Side-chain replacements in a minibinder against endoribonuclease YbeY

A lone tryptophan, carried on a loop, marked the binding site on endoribonuclease YbeY from the Parcubacteria group. The site also took in several strands and helical segments.

Target sequence: MLEINNLTTTKIDENFLKEIAKIVLKGEKKEGNISLAFIGPNRMRKLNKKYRGKNRVTDVLAFEEKGLTLQPWSQELQKVQGLGEIVICLREVKKNSKRLNEPFEKELARVFLHGILHLLGYDHEKSEEESEKMKEKEEKYLKGIVKLGNE

Starting 66-residue minibinder: EEEEIFMDALRARRLASALERLIERFDLSDEQLRFYEENKRKAEKSKYPAEYYKKAYQKIKRELRQ

The two are predicted to dock like this:
Amino acid sequence: MLEINNLTTTKIDENFLKEIAKIVLKGEKKEGNISLAFIGPNRMRKLNKKYRGKNRVTDVLAFEEKGLTLQPWSQELQKVQGLGEIVICLREVKKNSKRLNEPFEKELARVFLHGILHLLGYDHEKSEEESEKMKEKEEKYLKGIVKLGNE
Amino acid sequence: EEEEIFMDALRARRLASALERLIERFDLSDEQLRFYEENKRKAEKSKYPAEYYKKAYQKIKRELRQ
Repeated sequence: MLEINNLTTTKIDENFLKEIAKIVLKGEKKEGNISLAFIGPNRMRKLNKKYRGKNRVTDVLAFEEKGLTLQPWSQELQKVQGLGEIVICLREVKKNSKRLNEPFEKELARVFLHGILHLLGYDHEKSEEESEKMKEKEEKYLKGIVKLGNE
Repeated sequence: EEEEIFMDALRARRLASALERLIERFDLSDEQLRFYEENKRKAEKSKYPAEYYKKAYQKIKRELRQ
């Protein structure tokens, strides 16, 4: 389940994002709740500085829930378990979409999908092998999502 | 600080949503519902609401595991 908090004036297709979360979580055989917020560049820079030590704007930050897999949960309780928070800076997504000559919605999907994989424990900075695995999953899910969003 | 308050609010929204789904999917006792309402009221008055929703969520979820 996806909770969306849009703190910007940009209109966002919330159903598209919910479909992305559903597809990725199903493909990863995971369940749970994600909080997604869209924020401005100033807040993103401050969050990135405070939590990552980098005083610059970035497109996405993911904050995984501590203790997510410490105990076995029933299937019903897993459905209500928290996975974490994702914050996205839409200005950076727009900049990247223009730089890559890709539709905004596709770049937003890629960025959000990347954040979900981080919540699930993938870490592209851990190793070259992990980076390739994560990139392969991103490409796989993005391909399916783009087809659905194109209709 | 502003960043901590912002992240707490996001966390609180997620936990509150998880609690609502617990209530939808499970038959909670009157005691569990009163505990939920008490912590919801405290969260709505707090600058740091996540701790109250977390308290309710963890207790009720643990009780439902039994």

All the complexes were modeled, and the outcomes were predicted from them rather than measured. The binder's first helix supplied most of the starting contacts, while its third reached the target's Trp73 and Leu77. Each trial made replacements in the incumbent, the best binder up to that point, and was compared with it.

1. F6V and R65Q changed the binder's Phe6, on helix 1 against target Leu7, Ile39, Arg43 and Leu47, and its Arg65, on helix 3, which touched target Trp73 and hydrogen-bonded to Gln71. The variant ranked far worse and could not be placed reliably. Valine was probably too small for the ring's largely hydrophobic patch, though neither replacement was tested alone.

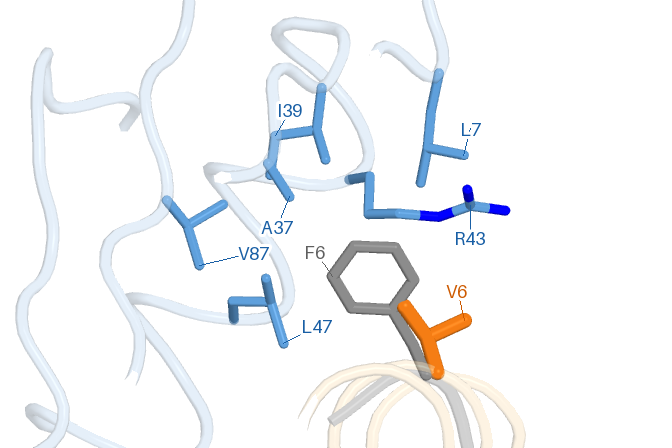
F6V near target Leu7, Ile39, Arg43 and Leu47, with the old side chain gray, the new one orange and target residues blue. These views use one predicted model apiece and draw its polar contacts as dashes; the text counts only contacts that most of the models share.

2. M7G and R65E removed the helix 1 side chain lying against target Leu47, Tyr51 and Phe63 and reversed the charge beside target Gln71 and Trp73. Predicted affinity was far lower, with no dependable complex. Glycine may have both emptied a hydrophobic contact and loosened the helix.

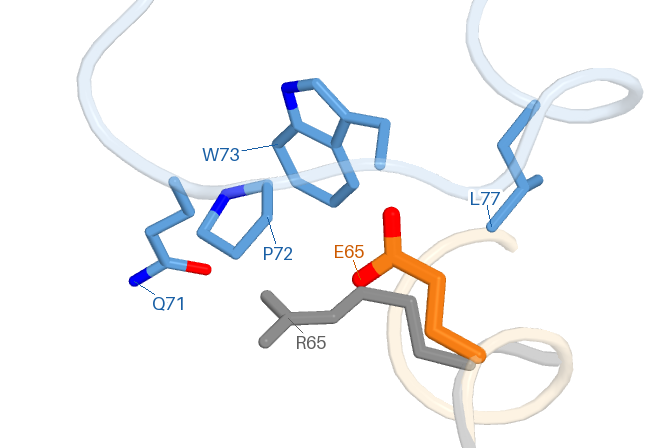
R65E laid onto the incumbent's pose, beside target Gln71, Trp73 and Leu77.

3. L10I and R14Q altered the middle of helix 1, where Leu10 rested on target Ala37 and Arg14 formed salt bridges with target Glu65 and Glu85. The ranking hardly moved, and the incumbent stayed. Ile10 touched target Glu85, while Gln14 hydrogen-bonded to the target backbone at Asn33 and Gly84, perhaps compensating for the lost bridges.

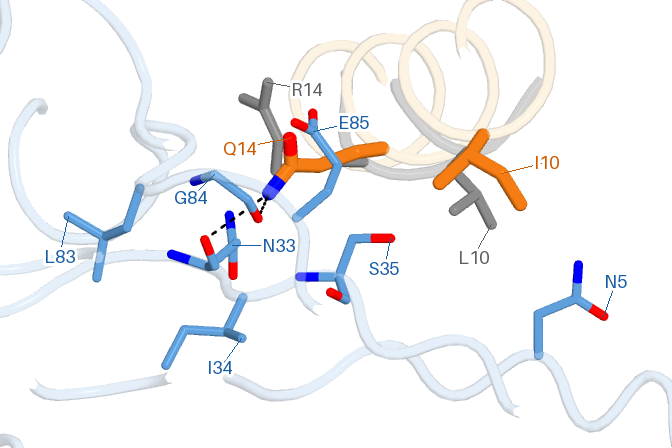
R14Q and L10I near target Asn33, Ser35, Gly84 and Glu85.

4. E3Q and R11L took two charges off helix 1: Glu3, which lay against target Lys46 and Leu47, and Arg11, which paired with target Glu85. This design was far inferior by the score. Its placement was uncertain, but leucine would plausibly be a poor neighbor for the target's carboxylate.

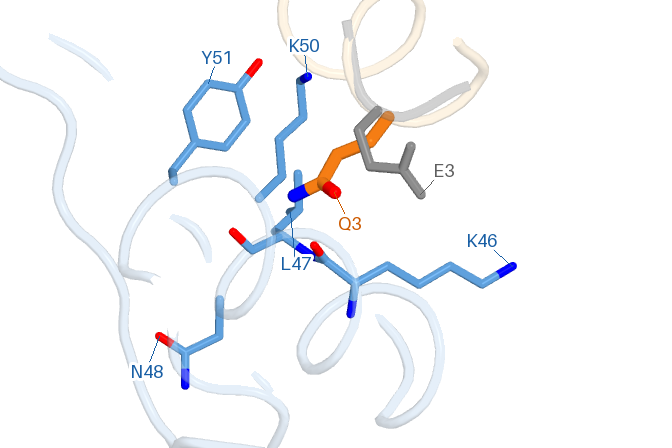
E3Q laid onto the incumbent's pose, near target Lys46, Leu47 and Lys50.

5. A18Q and R21Q lay farther along helix 1, where Ala18 grazed target Asn33 and Val80 and Arg21 leaned on target Met1 and Val80. The variant was predicted to bind far more tightly and became the incumbent. Gln18 reached target Asn33 and Gln81 and hydrogen-bonded to the Val80 backbone. Gln21 kept the arginine's contacts and added a hydrogen bond to target Asn33. Amides, which both donate and accept hydrogen bonds, seemed to suit this polar edge, although their contributions were not separated.

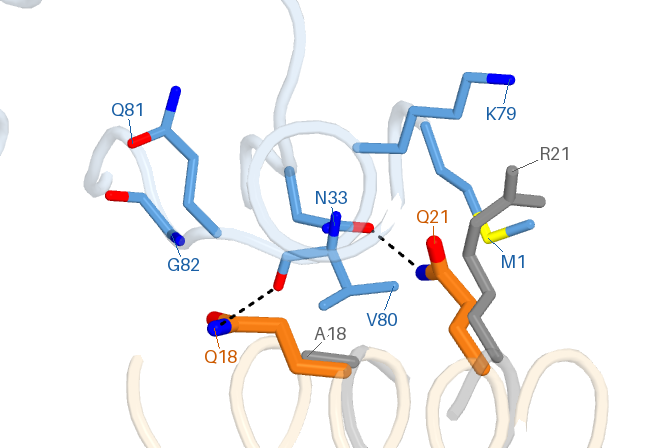
R21Q and A18Q near target Met1, Asn33, Val80 and Gln81.

6. E3H and R13I replaced binder Glu3, then touching target Lys46, Leu47 and Lys50, and binder Arg13, on target Asn5. The pair ranked worse. His3 kept only the Lys50 contact, and Ile13 shifted to the target's own Glu3. A hydrophobic side chain may have been ill-suited to that polar strand.

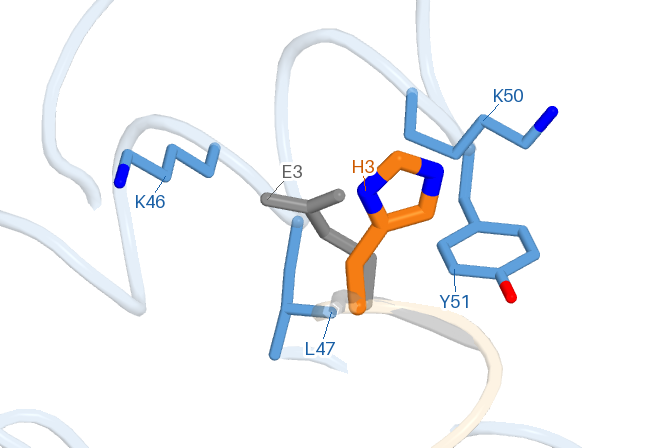
E3H beside target Lys46, Leu47 and Lys50.

7. R14W and Q18F put aromatic rings where the binder had paired with target Glu65 and Glu85 and bonded to the Val80 backbone. They were expected to reduce affinity sharply. Both rings found contacts around target Gly82, but those polar links vanished, as did the binder's hydrogen bonds to target Ser35 and Glu3. One gained at target Asn5 apparently could not offset the disruption.

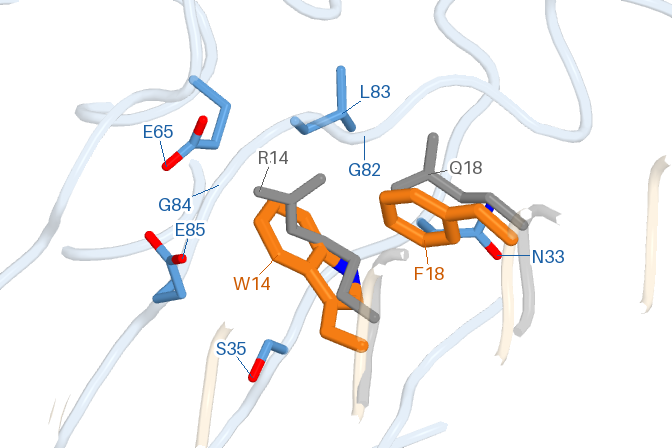
R14W and Q18F among target Asn33, Ser35, Glu65, Gly82 and Glu85.

8. R14P and Q18M exchanged the same salt-bridging arginine and backbone-bonding glutamine of the binder. Predicted affinity was much lower. Pro14 touched only target Ser35, and Met18 lay against target Asn33, Val80, Gln81 and Gly82 without the hydrogen bond. Proline probably also strained the middle of helix 1.

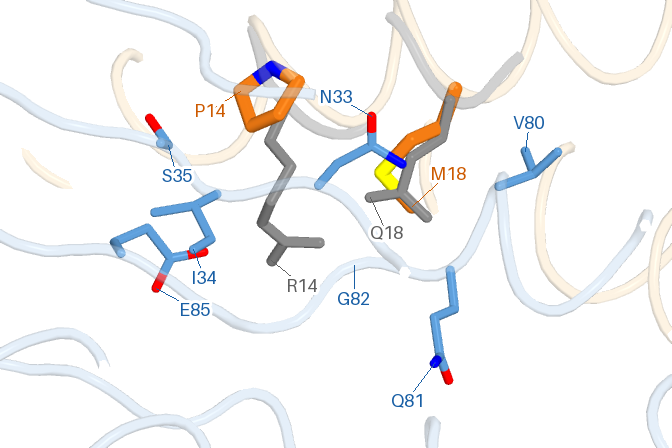
R14P and Q18M near target Asn33, Ser35, Val80 and Gln81.

9. E3S and R65A shortened binder Glu3, on target Lys46, Leu47 and Lys50, and binder Arg65, on target Gln71 and Leu77. The result was about level with the incumbent and was not kept. Ser3 still met Lys50, while Ala65 lost the hydrogen bond to Gln71. Both long side chains seemed dispensable, though a new salt bridge from binder Arg13 to target Glu3 may have masked a cost.

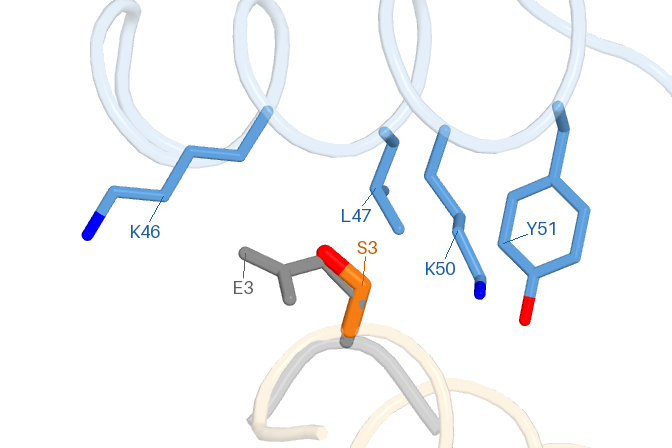
E3S beside target Lys46, Leu47 and Lys50.

10. F6Y and R11S added a hydroxyl to the binder ring facing target Leu7, Ile39, Arg43 and Leu47 and cut back the side chain on target Glu85. The design ranked far worse, leaving no trustworthy structure to inspect. Burying the hydroxyl, losing the positive charge near Glu85, or both could have been responsible.

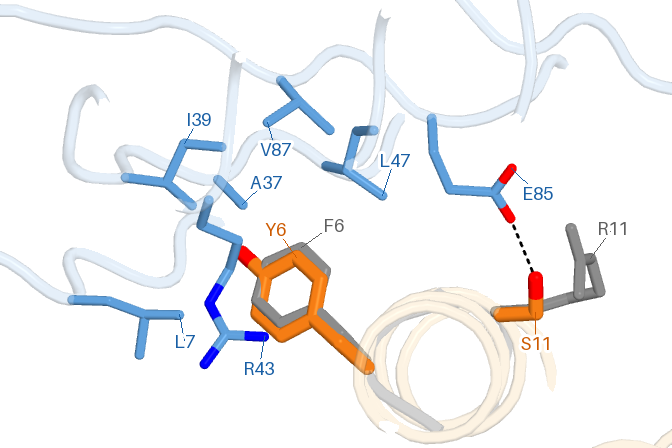
F6Y and R11S near target Leu7, Ile39, Leu47 and Glu85.

11. R11K and Q18E changed binder Arg11, against target Glu85, and binder Gln18, bonded to the target's Val80 backbone. This variant was predicted to bind more weakly. Lys11 stayed on Glu85 and paired with target Glu65, while Glu18 bonded to the target's Gly82 backbone instead. Hydrogen bonds to target Glu3 and Gln71 were also lost. Giving up glutamine's hydrogen-bond donor was one plausible cause.

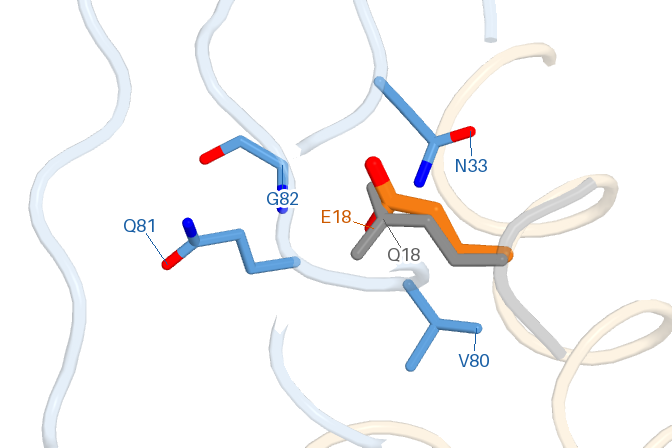
Q18E near target Asn33, Val80, Gln81 and Gly82.

12. E2D and R65V affected binder Glu2, salt-bridged to target Lys46, and binder Arg65, hydrogen-bonded to target Gln71. Predicted affinity was essentially unchanged, so the incumbent remained. Asp2 and Val65 only brushed target Arg43 and Leu77, respectively, suggesting that the two outlying polar links added little.

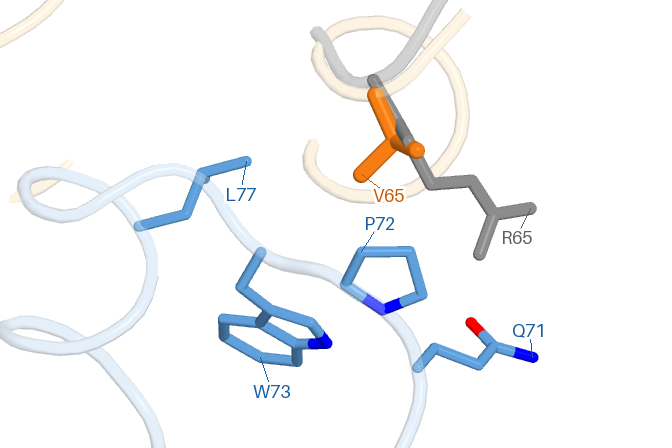
R65V beside target Gln71, Trp73 and Leu77.

13. E3I and R14I replaced binder Glu3, along target Lys46, Leu47 and Lys50, and binder Arg14, paired with target Glu65 and Glu85. The variant was inferior by the score. Ile3 kept the same neighbors, whereas Ile14 touched target Glu3, Asn33 and Ser35, and binder Leu10 lost its backbone hydrogen bond to Ser35. Unlike glutamine, isoleucine offered no polar bonds in place of the bridges, which may explain the drop.

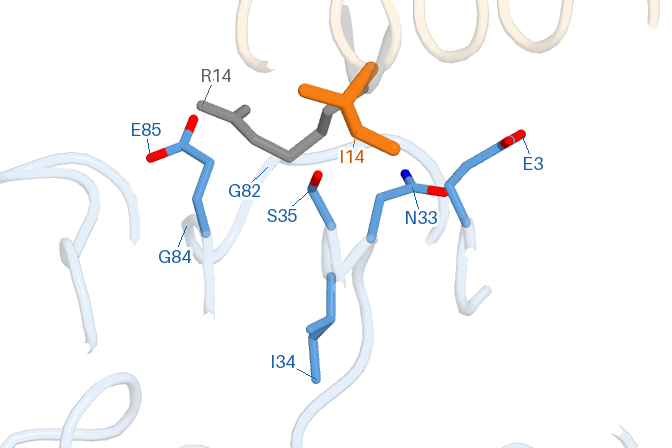
R14I near target Glu3, Asn33, Ser35 and Glu85.

14. M7E and Q21Y changed binder Met7, against target Leu47, Tyr51 and Phe63, and binder Gln21, bonded to target Asn33. The pair was expected to reduce affinity greatly, and no convincing arrangement emerged. A carboxylate facing hydrophobic residues was a likely liability, though tyrosine's bulk could have contributed.

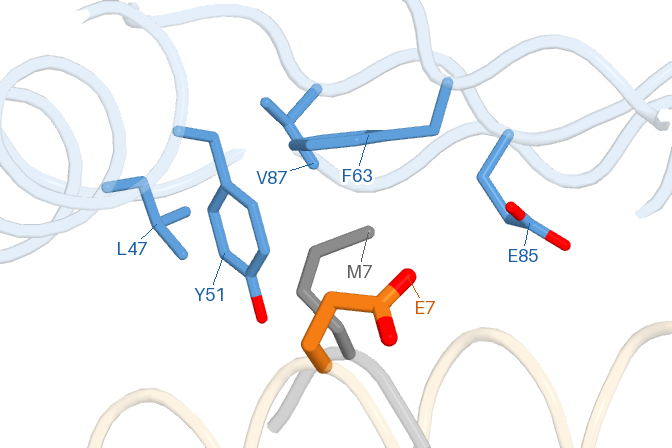
M7E near target Leu47, Tyr51 and Phe63.

15. E1D and K61V replaced the binder's terminal Glu1, which had no consistent partner, and its helix 3 Lys61, which lay on target Trp73. The design ranked better and became the incumbent. Asp1 formed a salt bridge with target Lys50, and Val61 settled against target Leu77. Either the added charge pair or the hydrophobic match could have supplied the gain.

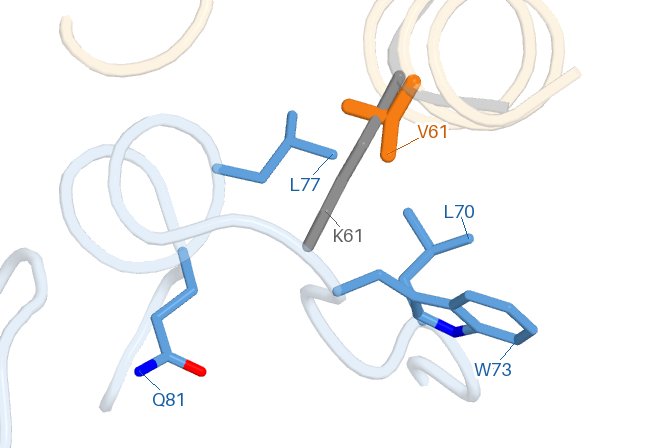
K61V near target Leu70, Trp73 and Leu77.

16. L10E and R13K changed binder Leu10, which touched target Ala37 and had a backbone hydrogen bond to Ser35, and binder Arg13, on target Asn5. The ranking was about the same, and neither was retained. Glu10 still touched Ala37 and hydrogen-bonded to Asn5 and Ser35, while Lys13 scarcely reached Asn5. These polar neighbors probably made a charge tolerable at position 10.

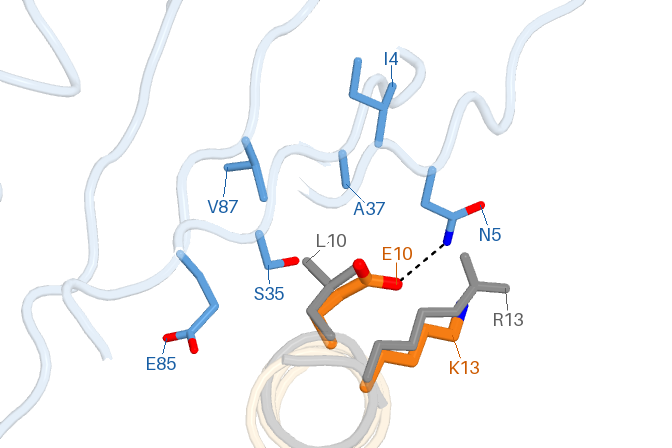
L10E and R13K near target Asn5, Ser35 and Ala37.

17. R13Q and Q58D replaced binder Arg13, resting on target Asn5, and helix 3 Gln58, resting on target Leu68. Predicted affinity was higher, and both were carried forward. Gln13 hydrogen-bonded to Asn5, and Asp58 made only glancing contact with Leu68. Elsewhere, binder Lys54 gained a salt bridge with target Glu65, and binder Arg14 left target Gly82. The benefit could therefore have been partly indirect.

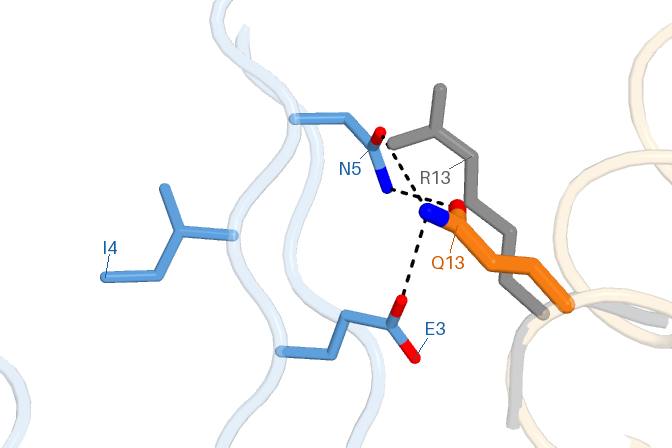
R13Q beside target Glu3, Ile4 and Asn5.

18. E3Q and L22P altered binder Glu3, against target Lys46, Leu47 and Lys50, and binder Leu22, against target Val80. The variant ranked far worse, and its position on the target was unresolved. Because serine had been tolerated at position 3, proline disrupting helix 1 was the likelier cause.

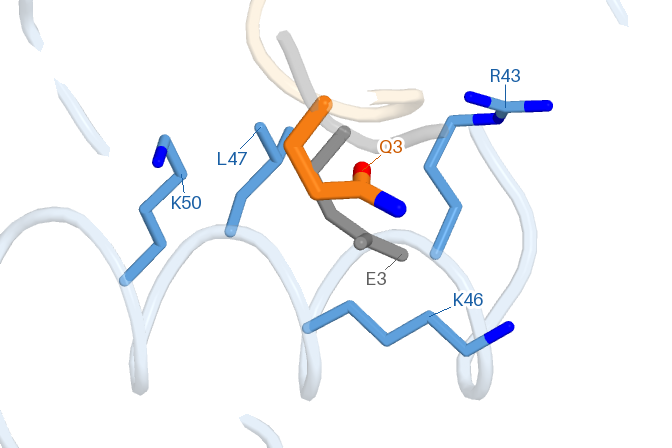
E3Q near target Arg43, Lys46, Leu47 and Lys50.

The best design came from trial 17, carried E1D, R13Q, A18Q, R21Q, Q58D and K61V, and ranked far better than the start.

Final sequence: DEEEIFMDALRAQRLASQLEQLIERFDLSDEQLRFYEENKRKAEKSKYPAEYYKKAYDKIVRELRQ

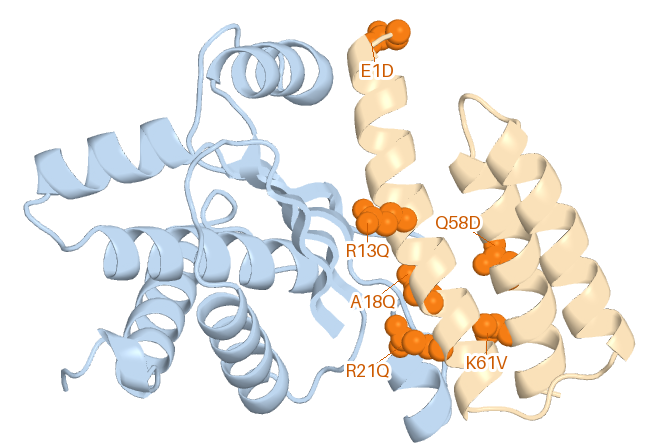
The final complex, with the target pale blue, the binder pale orange and side chains that differ from the start as orange spheres.

Against this target, the predictions favored a long binder helix with a hydrophobic grip at one end and polar bonds along the strands. Phe6 and Met7 covered the target patch around Leu47, and Arg11 and Arg14 met target Glu65 and Glu85, although glutamine was tolerated at 14. Glutamines at binder positions 13, 18 and 21 bonded to target Asn5, the Val80 backbone and Asn33, respectively. The preferred design also set acidic residues beside target Lys50 and hydrophobic ones against Leu77 and Val80. Binder positions 2, 10 and 65 appeared more forgiving.

The predictions disfavored variants with small or more polar side chains at 6 and 7, no positive charge at 11, hydrophobic replacements at 13, 14 or 18, an acid at 18, or proline within helix 1. Since every trial paired two replacements, each single-position preference remained an inference.